User: The target is the divalent cation tolerance protein from Micrococcales: MTTPSPDCVTAQTTVDSAEAAEALASAVIDQELAACVQVARVRSFYRWQGEVHDDPEWLLTFKTTAEAAAGSLRDHISQHHPYDEPEYIVQPIIDGSADYLAWIRESVHHQ

The starting antibody Fv, numbered sequentially along its heavy (H:) and light (L:) chains, is: VH: QVQLQESGPGLVKPSETLSLTCTVSGFSVTSQSKHWVRQAPGKGLEWLGVIYKDGSTNYNTPFTSRLTISVDTSKNQFSLKLSSVTAADTAVYYCARRDPKGTLHWGQGTLVTVSS VL: EIVLTQSPDFQSVTPKEKVTITCRASQSNVLKLHWYQQKPDQSPKLLIKHVFSLESGIPSRFSGSGSGTDFTLTINSLEAEDAATYYCQQTLSSSATFGQGTKLEIK

Predicted complex (target, then binder):
Amino acid sequence: MTTPSPDCVTAQTTVDSAEAAEALASAVIDQELAACVQVARVRSFYRWQGEVHDDPEWLLTFKTTAEAAAGSLRDHISQHHPYDEPEYIVQPIIDGSADYLAWIRESVHHQ
Amino acid sequence: QVQLQESGPGLVKPSETLSLTCTVSGFSVTSQSKHWVRQAPGKGLEWLGVIYKDGSTNYNTPFTSRLTISVDTSKNQFSLKLSSVTAADTAVYYCARRDPKGTLHWGQGTLVTVSS
Amino acid sequence: EIVLTQSPDFQSVTPKEKVTITCRASQSNVLKLHWYQQKPDQSPKLLIKHVFSLESGIPSRFSGSGSGTDFTLTINSLEAEDAATYYCQQTLSSSATFGQGTKLEIK
Repeated sequence: MTTPSPDCVTAQTTVDSAEAAEALASAVIDQELAACVQVARVRSFYRWQGEVHDDPEWLLTFKTTAEAAAGSLRDHISQHHPYDEPEYIVQPIIDGSADYLAWIRESVHHQ
Repeated sequence: QVQLQESGPGLVKPSETLSLTCTVSGFSVTSQSKHWVRQAPGKGLEWLGVIYKDGSTNYNTPFTSRLTISVDTSKNQFSLKLSSVTAADTAVYYCARRDPKGTLHWGQGTLVTVSS
Repeated sequence: EIVLTQSPDFQSVTPKEKVTITCRASQSNVLKLHWYQQKPDQSPKLLIKHVFSLESGIPSRFSGSGSGTDFTLTINSLEAEDAATYYCQQTLSSSATFGQGTKLEIK
């Protein structure tokens, strides 16, 4: 049975420069707020002020625990993100290899 | 598409009150912080103040005694009043709003001349 | 209150040269620092947002850099149309204050 780990999640945000993405990813890993940060170039299509926008952005995906995502990681992103109202979305990991999920839990600092 | 438009008298006499309105379209005037910025001829950009979503204000220090920024939600407008004007208050006045990424989006600006 | 000090106030520049304008903030880690270009009788035009990010439609010869208290706008091969006044702006605090401006003129 592949029972999801209720304490492992992904969190994600986007920034508008590679430099901001690298700085944020490095700080999150250095402070053990996530086990892994994946950075991907994306194109964000959205409507703002009656116009459709197509913006290049950098997506950061954090492999972390529910506790960190609700607390220390959320606080860090809130304090160090270049946007006023950054995306911050948390999704449960409903299934994964046991060793990988254990590694996530071991890599994230509590408190 | 213009989403912020300044309007008001282009000429104001010294010692009177300069009054401008910024009409907002395409979004609610209450959704983000609203700013006024001015630029005197040949001078740099000068931030005047802001009114926040909750109606509280913050004014640049030289203007705290003369400046009032207010919101009229029924007309989807926000306004600037600057009392006791002098020739030094002659400037192009811009209204602006702050987007979710923390950058300003500006109106086209309107020139106000203070002259007798 | 965050004070922004630009340097230089004025610079005579030659086409095709690299031009550097600096902005120093009174506080560290001002991530919400932006650059504007203003030509005579025009509204300010956003060039760079959040220190590094080039605004859509702005030529790639413009770039931004910086950390801590020191920020830089670079024009990597000046063109005649780049003669303008440049402002840094911060929006980290609730205020939205500007540097005093740097005017570039063609020699």

Expert: Every structure and effect described here is a prediction, and none rests on a binding measurement.

User: What does L:Val30Leu do?

Expert: It is computed to be unfavorable. This CDR-L1 valine has no steady target contact, and leucine yields no reliable pose, so the cause is unclear. The start remains the current lead.

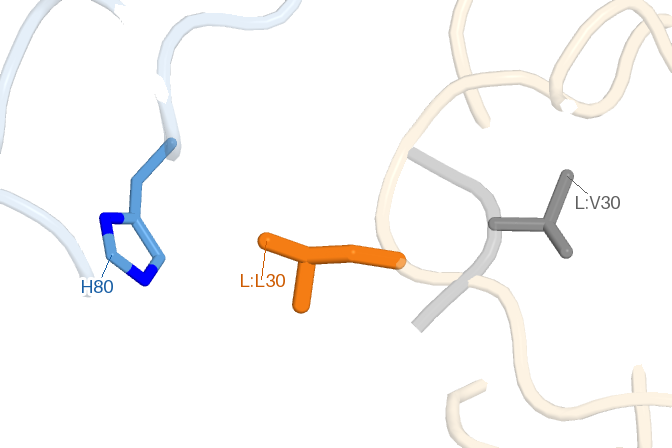
L:Val30Leu is overlaid on the earlier pose near target His80, with the old side chain gray, the new one orange and the target blue. Throughout, dashed lines are the polar contacts of just the one model drawn; only those that persist from model to model count as bonds in the text.

User: And L:Phe52Leu?

Expert: That replacement is computed to be strongly unfavorable. The CDR-L2 phenylalanine rests against target Glu19, whereas the leucine candidate cannot be placed confidently. The broad ring may supply a surface that leucine lacks.

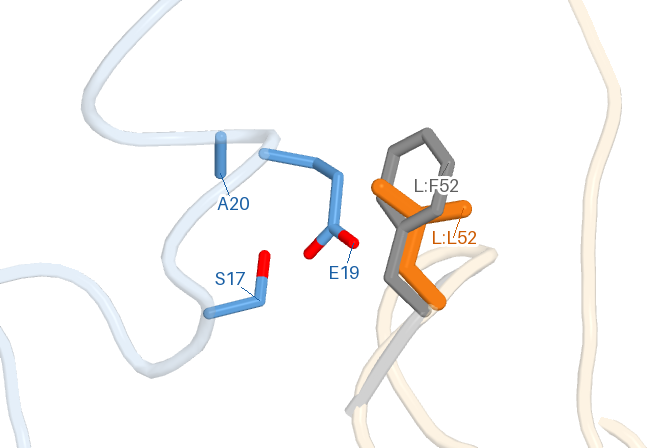
L:Phe52Leu is shown with target Ser17, Glu19 and Ala20.

User: How does L:Ala96Leu fare?

Expert: Computed to be favorable, it becomes the current lead. Neither residue at this CDR-L3 position steadily touches the target, so the benefit is probably indirect. Elsewhere, L:Leu31 gains packing against target Ala20 and Pro82, while H:Arg97 loses its packing against target Trp48 and Gln49, and H:Asp99 against Trp48.

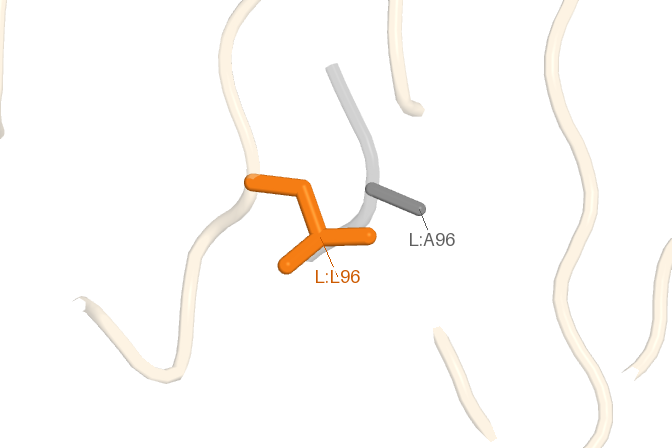
L:Ala96Leu appears with no target residue close enough to draw.

User: What about H:Gly102Tyr with L:Phe52Arg?

Expert: The pair is computed to be strongly unfavorable. The CDR-H3 glycine grazes target Asp84 and the phenylalanine lies against Glu19, but the candidate has no dependable pose. Crowding by tyrosine or loss of the phenylalanine ring could be responsible.

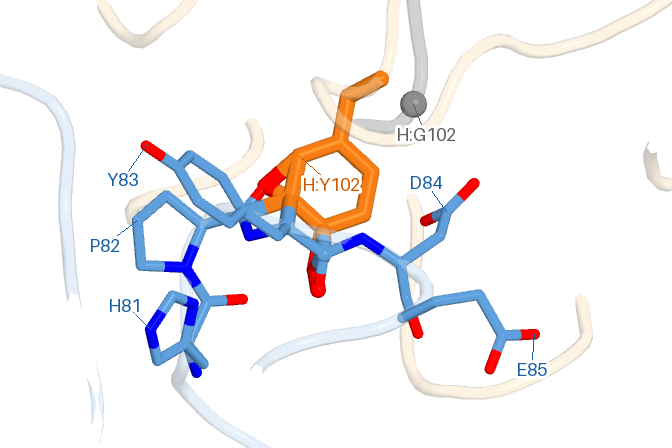
H:Gly102Tyr is shown beside target residues His81 through Glu85.

User: What happens with L:Val30His?

Expert: This is computed to be favorable and is carried forward. Valine packs against target His80 in the preceding lead, while histidine only brushes Ala23 and His80. Nearby L:Lys32 gains hydrogen bonds to the target backbone at His81 and Pro82, suggesting that CDR-L1 sits better.

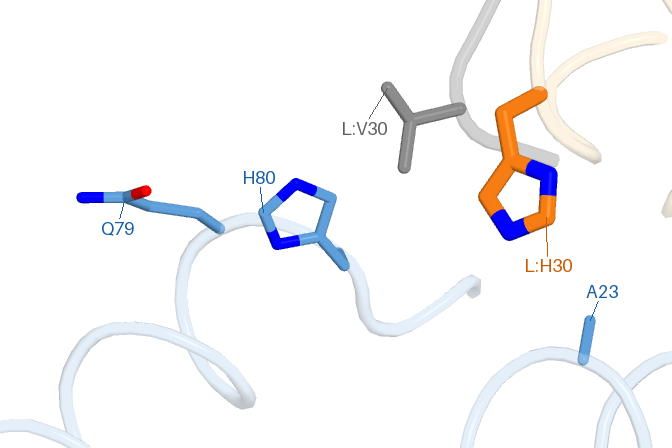
L:Val30His appears with target Ala23, Gln79 and His80.

User: And H:Asp99Tyr plus H:Lys101Arg?

Expert: Together, these CDR-H3 replacements are computed to be highly unfavorable. Tyrosine, like aspartate, hardly reaches target Asp84. Arginine keeps lysine's salt bridges to target Asp55 and Glu57 and its packing against Tyr83, and adds a hydrogen bond and packing with Tyr46. These contacts do not explain the loss.

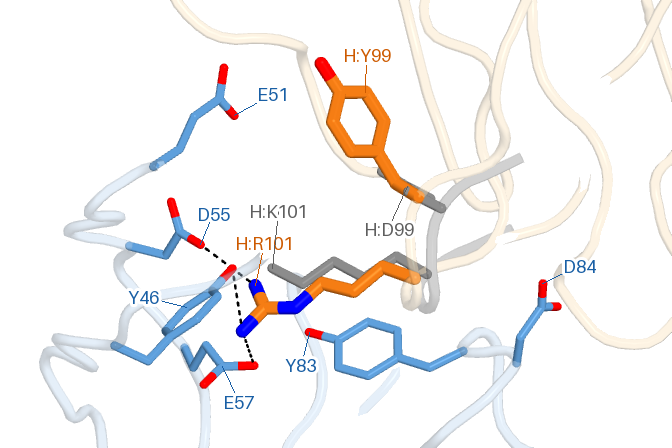
H:Asp99Tyr and H:Lys101Arg are shown with target Tyr46, Asp55, Glu57, Tyr83 and Asp84.

User: What does H:Gly26Pro do?

Expert: It is computed to be roughly neutral, so the current lead stands. Neither residue at this CDR-H1 position makes a steady target contact, although H:Arg97 loses its hydrogen bond to target Gln49.

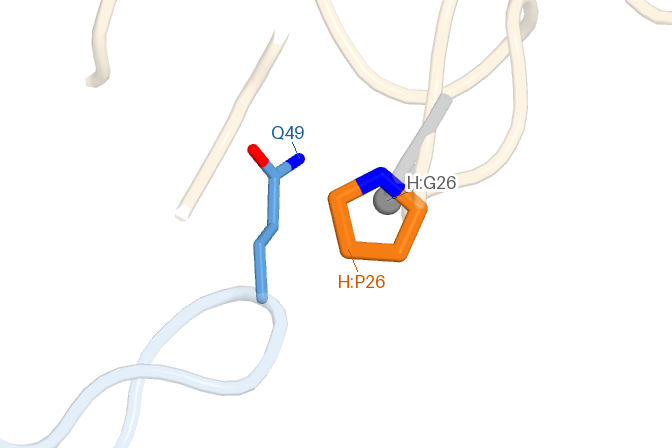
H:Gly26Pro appears near target Gln49.

User: How about H:Arg97Phe with L:Lys32Val?

Expert: This candidate is computed to be strongly unfavorable. The CDR-H3 arginine hydrogen-bonds to target Gln49, and the CDR-L1 lysine to the backbone of His81 and Pro82. Neither new side chain can donate such bonds, which may explain why no trustworthy pose emerges.

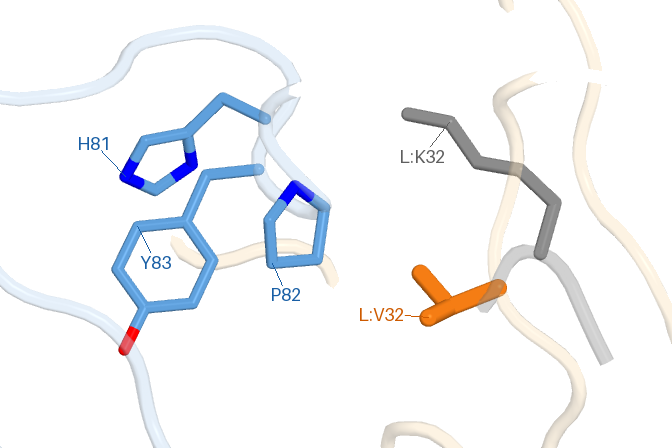
L:Lys32Val is overlaid on the earlier pose beside target His81, Pro82 and Tyr83.

User: And L:Ser53Asp?

Expert: The effect is computed to be sharply unfavorable. This CDR-L2 serine packs against target Asp16 and hydrogen-bonds to its backbone and side chain. Aspartate leaves the pose uncertain, plausibly because two negative charges would meet.

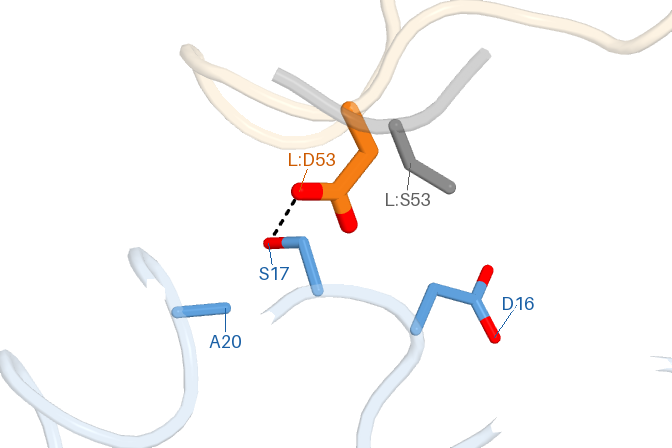
L:Ser53Asp is shown with target Asp16, Ser17 and Ala20.

User: What comes of H:Lys101Phe with L:Ser53Gln?

Expert: They are computed to be very unfavorable together, and give no reliable pose. Phenylalanine cannot reproduce lysine's salt bridges to target Asp55 and Glu57, while glutamine may be too long for serine's place against Asp16. Their separate effects are unknown.

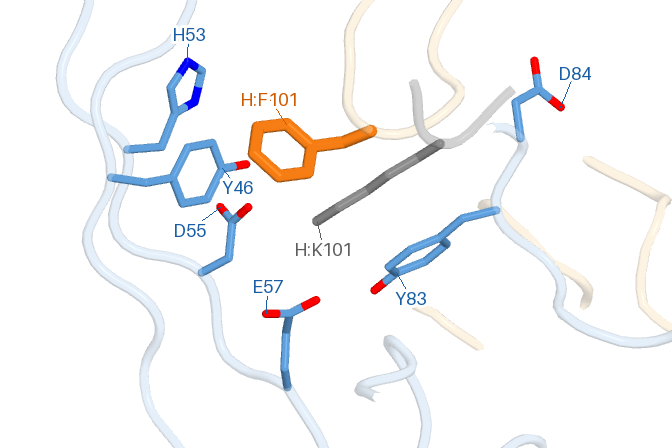
H:Lys101Phe is overlaid on the earlier pose among target Tyr46, Asp55, Glu57 and Tyr83.

User: What about H:Arg97Thr and L:Lys32Met?

Expert: That combination is computed to be strongly unfavorable, with no confidently modelled complex. Threonine is probably too short for arginine's bond to target Gln49, and methionine lacks the amino group that lysine offers the target backbone. Either could matter.

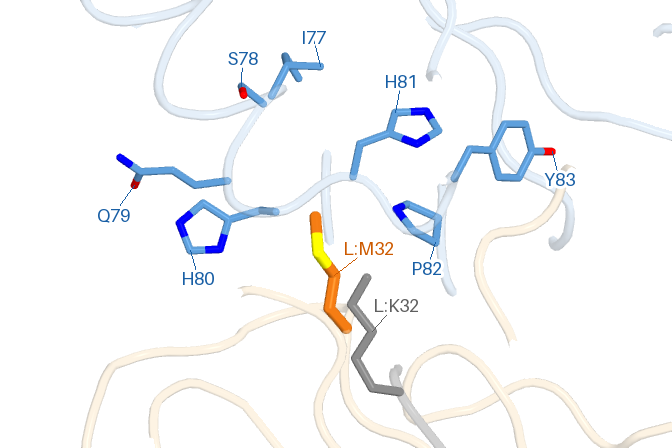
L:Lys32Met appears beside target residues Ile77 through Tyr83.

User: And H:Gln32Glu with H:Thr103Ile?

Expert: The pair is computed to be favorable, and both enter the current lead. In CDR-H1, glutamine only skims target Trp48 and Gln49, whereas glutamate packs against Trp48 and hydrogen-bonds to it, presumably through the indole NH. H:Ser31 gains a hydrogen bond to Gln49 as H:Arg97 loses one. Neither threonine nor isoleucine in CDR-H3 steadily contacts the target, but the credit cannot be assigned to either replacement alone.

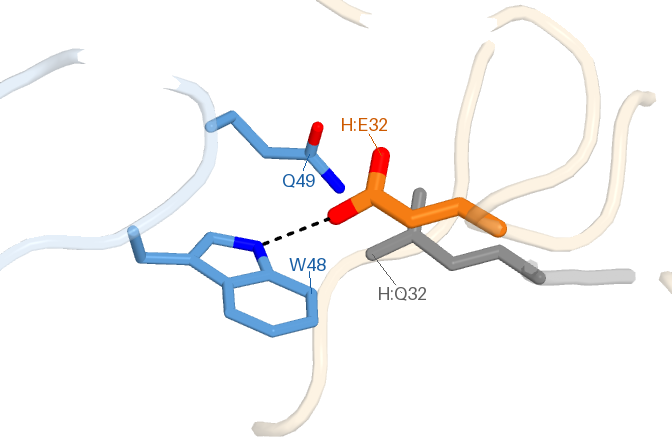
H:Gln32Glu is shown with target Trp48 and Gln49.

User: How do H:Lys101Tyr and L:Ser53Arg fare?

Expert: They are computed to be highly unfavorable, leaving the pose unresolved. Tyrosine removes the positive charge facing target Asp55 and Glu57. Arginine could complement target Asp16 in charge, but may not fit where serine meets its backbone.

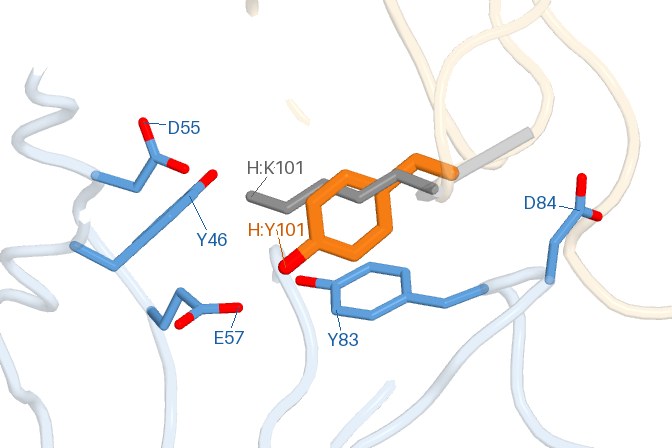
H:Lys101Tyr is overlaid on the earlier pose near target Asp55, Glu57 and Tyr83.

User: What does L:His30Leu do?

Expert: It is computed to be unfavorable, so histidine stays. Histidine packs against target His80 in the current lead, and leucine reaches both His80 and Leu24. The contacts leave the decline unexplained, but leucine has now fallen short of both valine and histidine here.

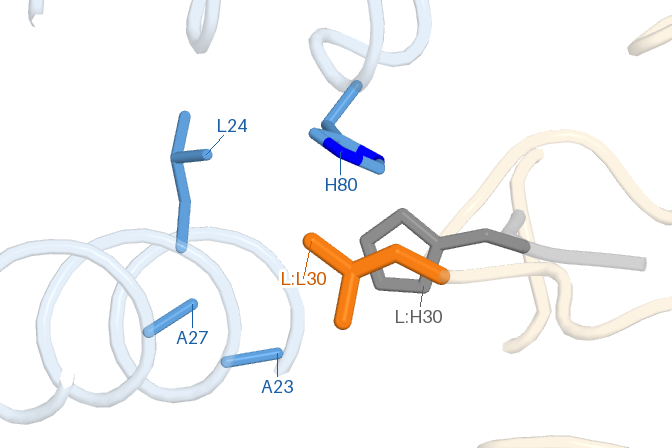
L:His30Leu appears with target Ala23, Leu24, Ala27 and His80.

User: And H:Gly102Ala?

Expert: This replacement is computed to be unfavorable. Glycine lightly touches target Asp84, and alanine also grazes Pro82. H:Glu32 switches its hydrogen bond from target Trp48 to Gln49, while H:Arg97 bonds to Gln49 and L:Lys32 gains a salt bridge to Asp84. Despite these additions, the methyl group may disturb how CDR-H3 sits.

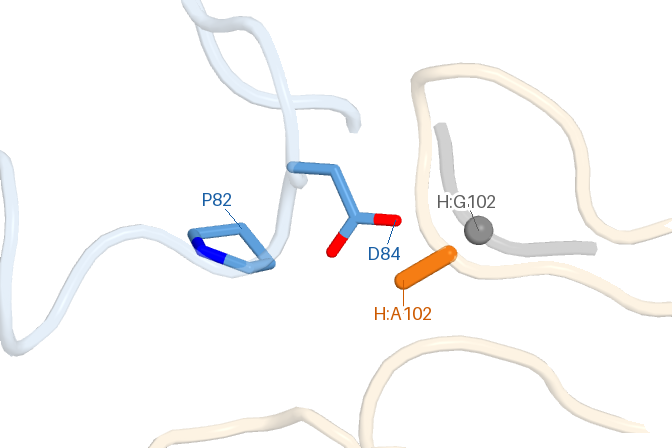
H:Gly102Ala is shown with target Pro82 and Asp84.

User: What about H:Asp99Ala with H:Lys101Arg?

Expert: The candidate is computed to be strongly unfavorable. Aspartate brushes target Asp84 and lysine bridges Asp55 and Glu57, but their replacements give no dependable pose. Both candidates with this arginine also lose H:Asp99, so arginine alone cannot be blamed.

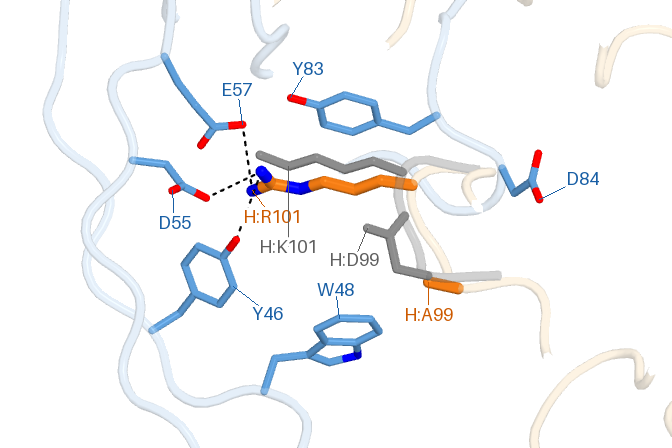
H:Asp99Ala and H:Lys101Arg appear with target Trp48, Asp55, Glu57, Tyr83 and Asp84.

User: Which design is best overall?

Expert: It combines L:Ala96Leu, L:Val30His, H:Gln32Glu and H:Thr103Ile, and is computed to be far more favorable than the start, with a moderately confident interface. Its sequence is: VH: QVQLQESGPGLVKPSETLSLTCTVSGFSVTSESKHWVRQAPGKGLEWLGVIYKDGSTNYNTPFTSRLTISVDTSKNQFSLKLSSVTAADTAVYYCARRDPKGILHWGQGTLVTVSS VL: EIVLTQSPDFQSVTPKEKVTITCRASQSNHLKLHWYQQKPDQSPKLLIKHVFSLESGIPSRFSGSGSGTDFTLTINSLEAEDAATYYCQQTLSSSLTFGQGTKLEIK

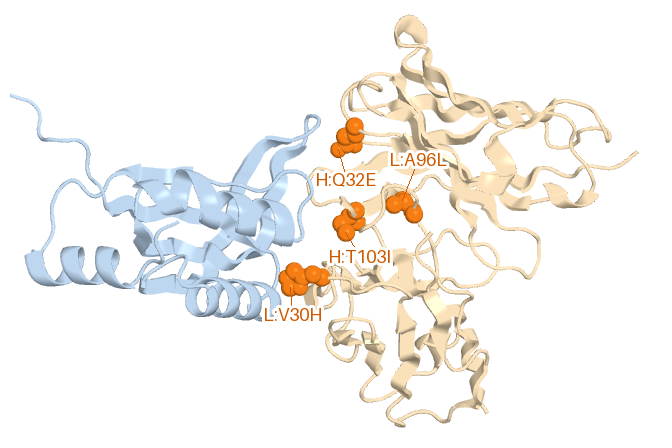
The final complex shows the target pale blue and the binder pale orange, with side chains that differ from the start as orange spheres.

User: What does this target want from a binder?

Expert: The predictions favor positive side chains at several target acids: H:Lys101 at Asp55 and Glu57, H:Arg98 at Asp84, and H:Lys53 at Glu85. H:Pro100 adds backbone hydrogen bonds to Asp84 and Glu85 and packs against Trp48. Of these, only H:Lys101 is varied, so the others rest on modelled contacts alone. Polar H:Glu32 and H:Ser31 supply hydrogen bonds to target Trp48 and Gln49.

On the light chain, they favor small, polar L:Ser53 alongside L:His50 at target Asp16, aromatic L:Phe52 at Glu19, L:His30 at His80, and hydrophobic L:Leu31 at Ala20 and Pro82, with L:Lys32 donating a hydrogen bond to the Pro82 backbone. L:Leu96 appears to help indirectly.

They disfavor an acid in place of L:Ser53, leucine in place of L:His30 or L:Phe52, and added bulk at H:Gly102. Paired replacements that remove H:Lys101, or H:Arg97 and L:Lys32, also fare poorly, and extra contacts alone do not ensure better predicted binding.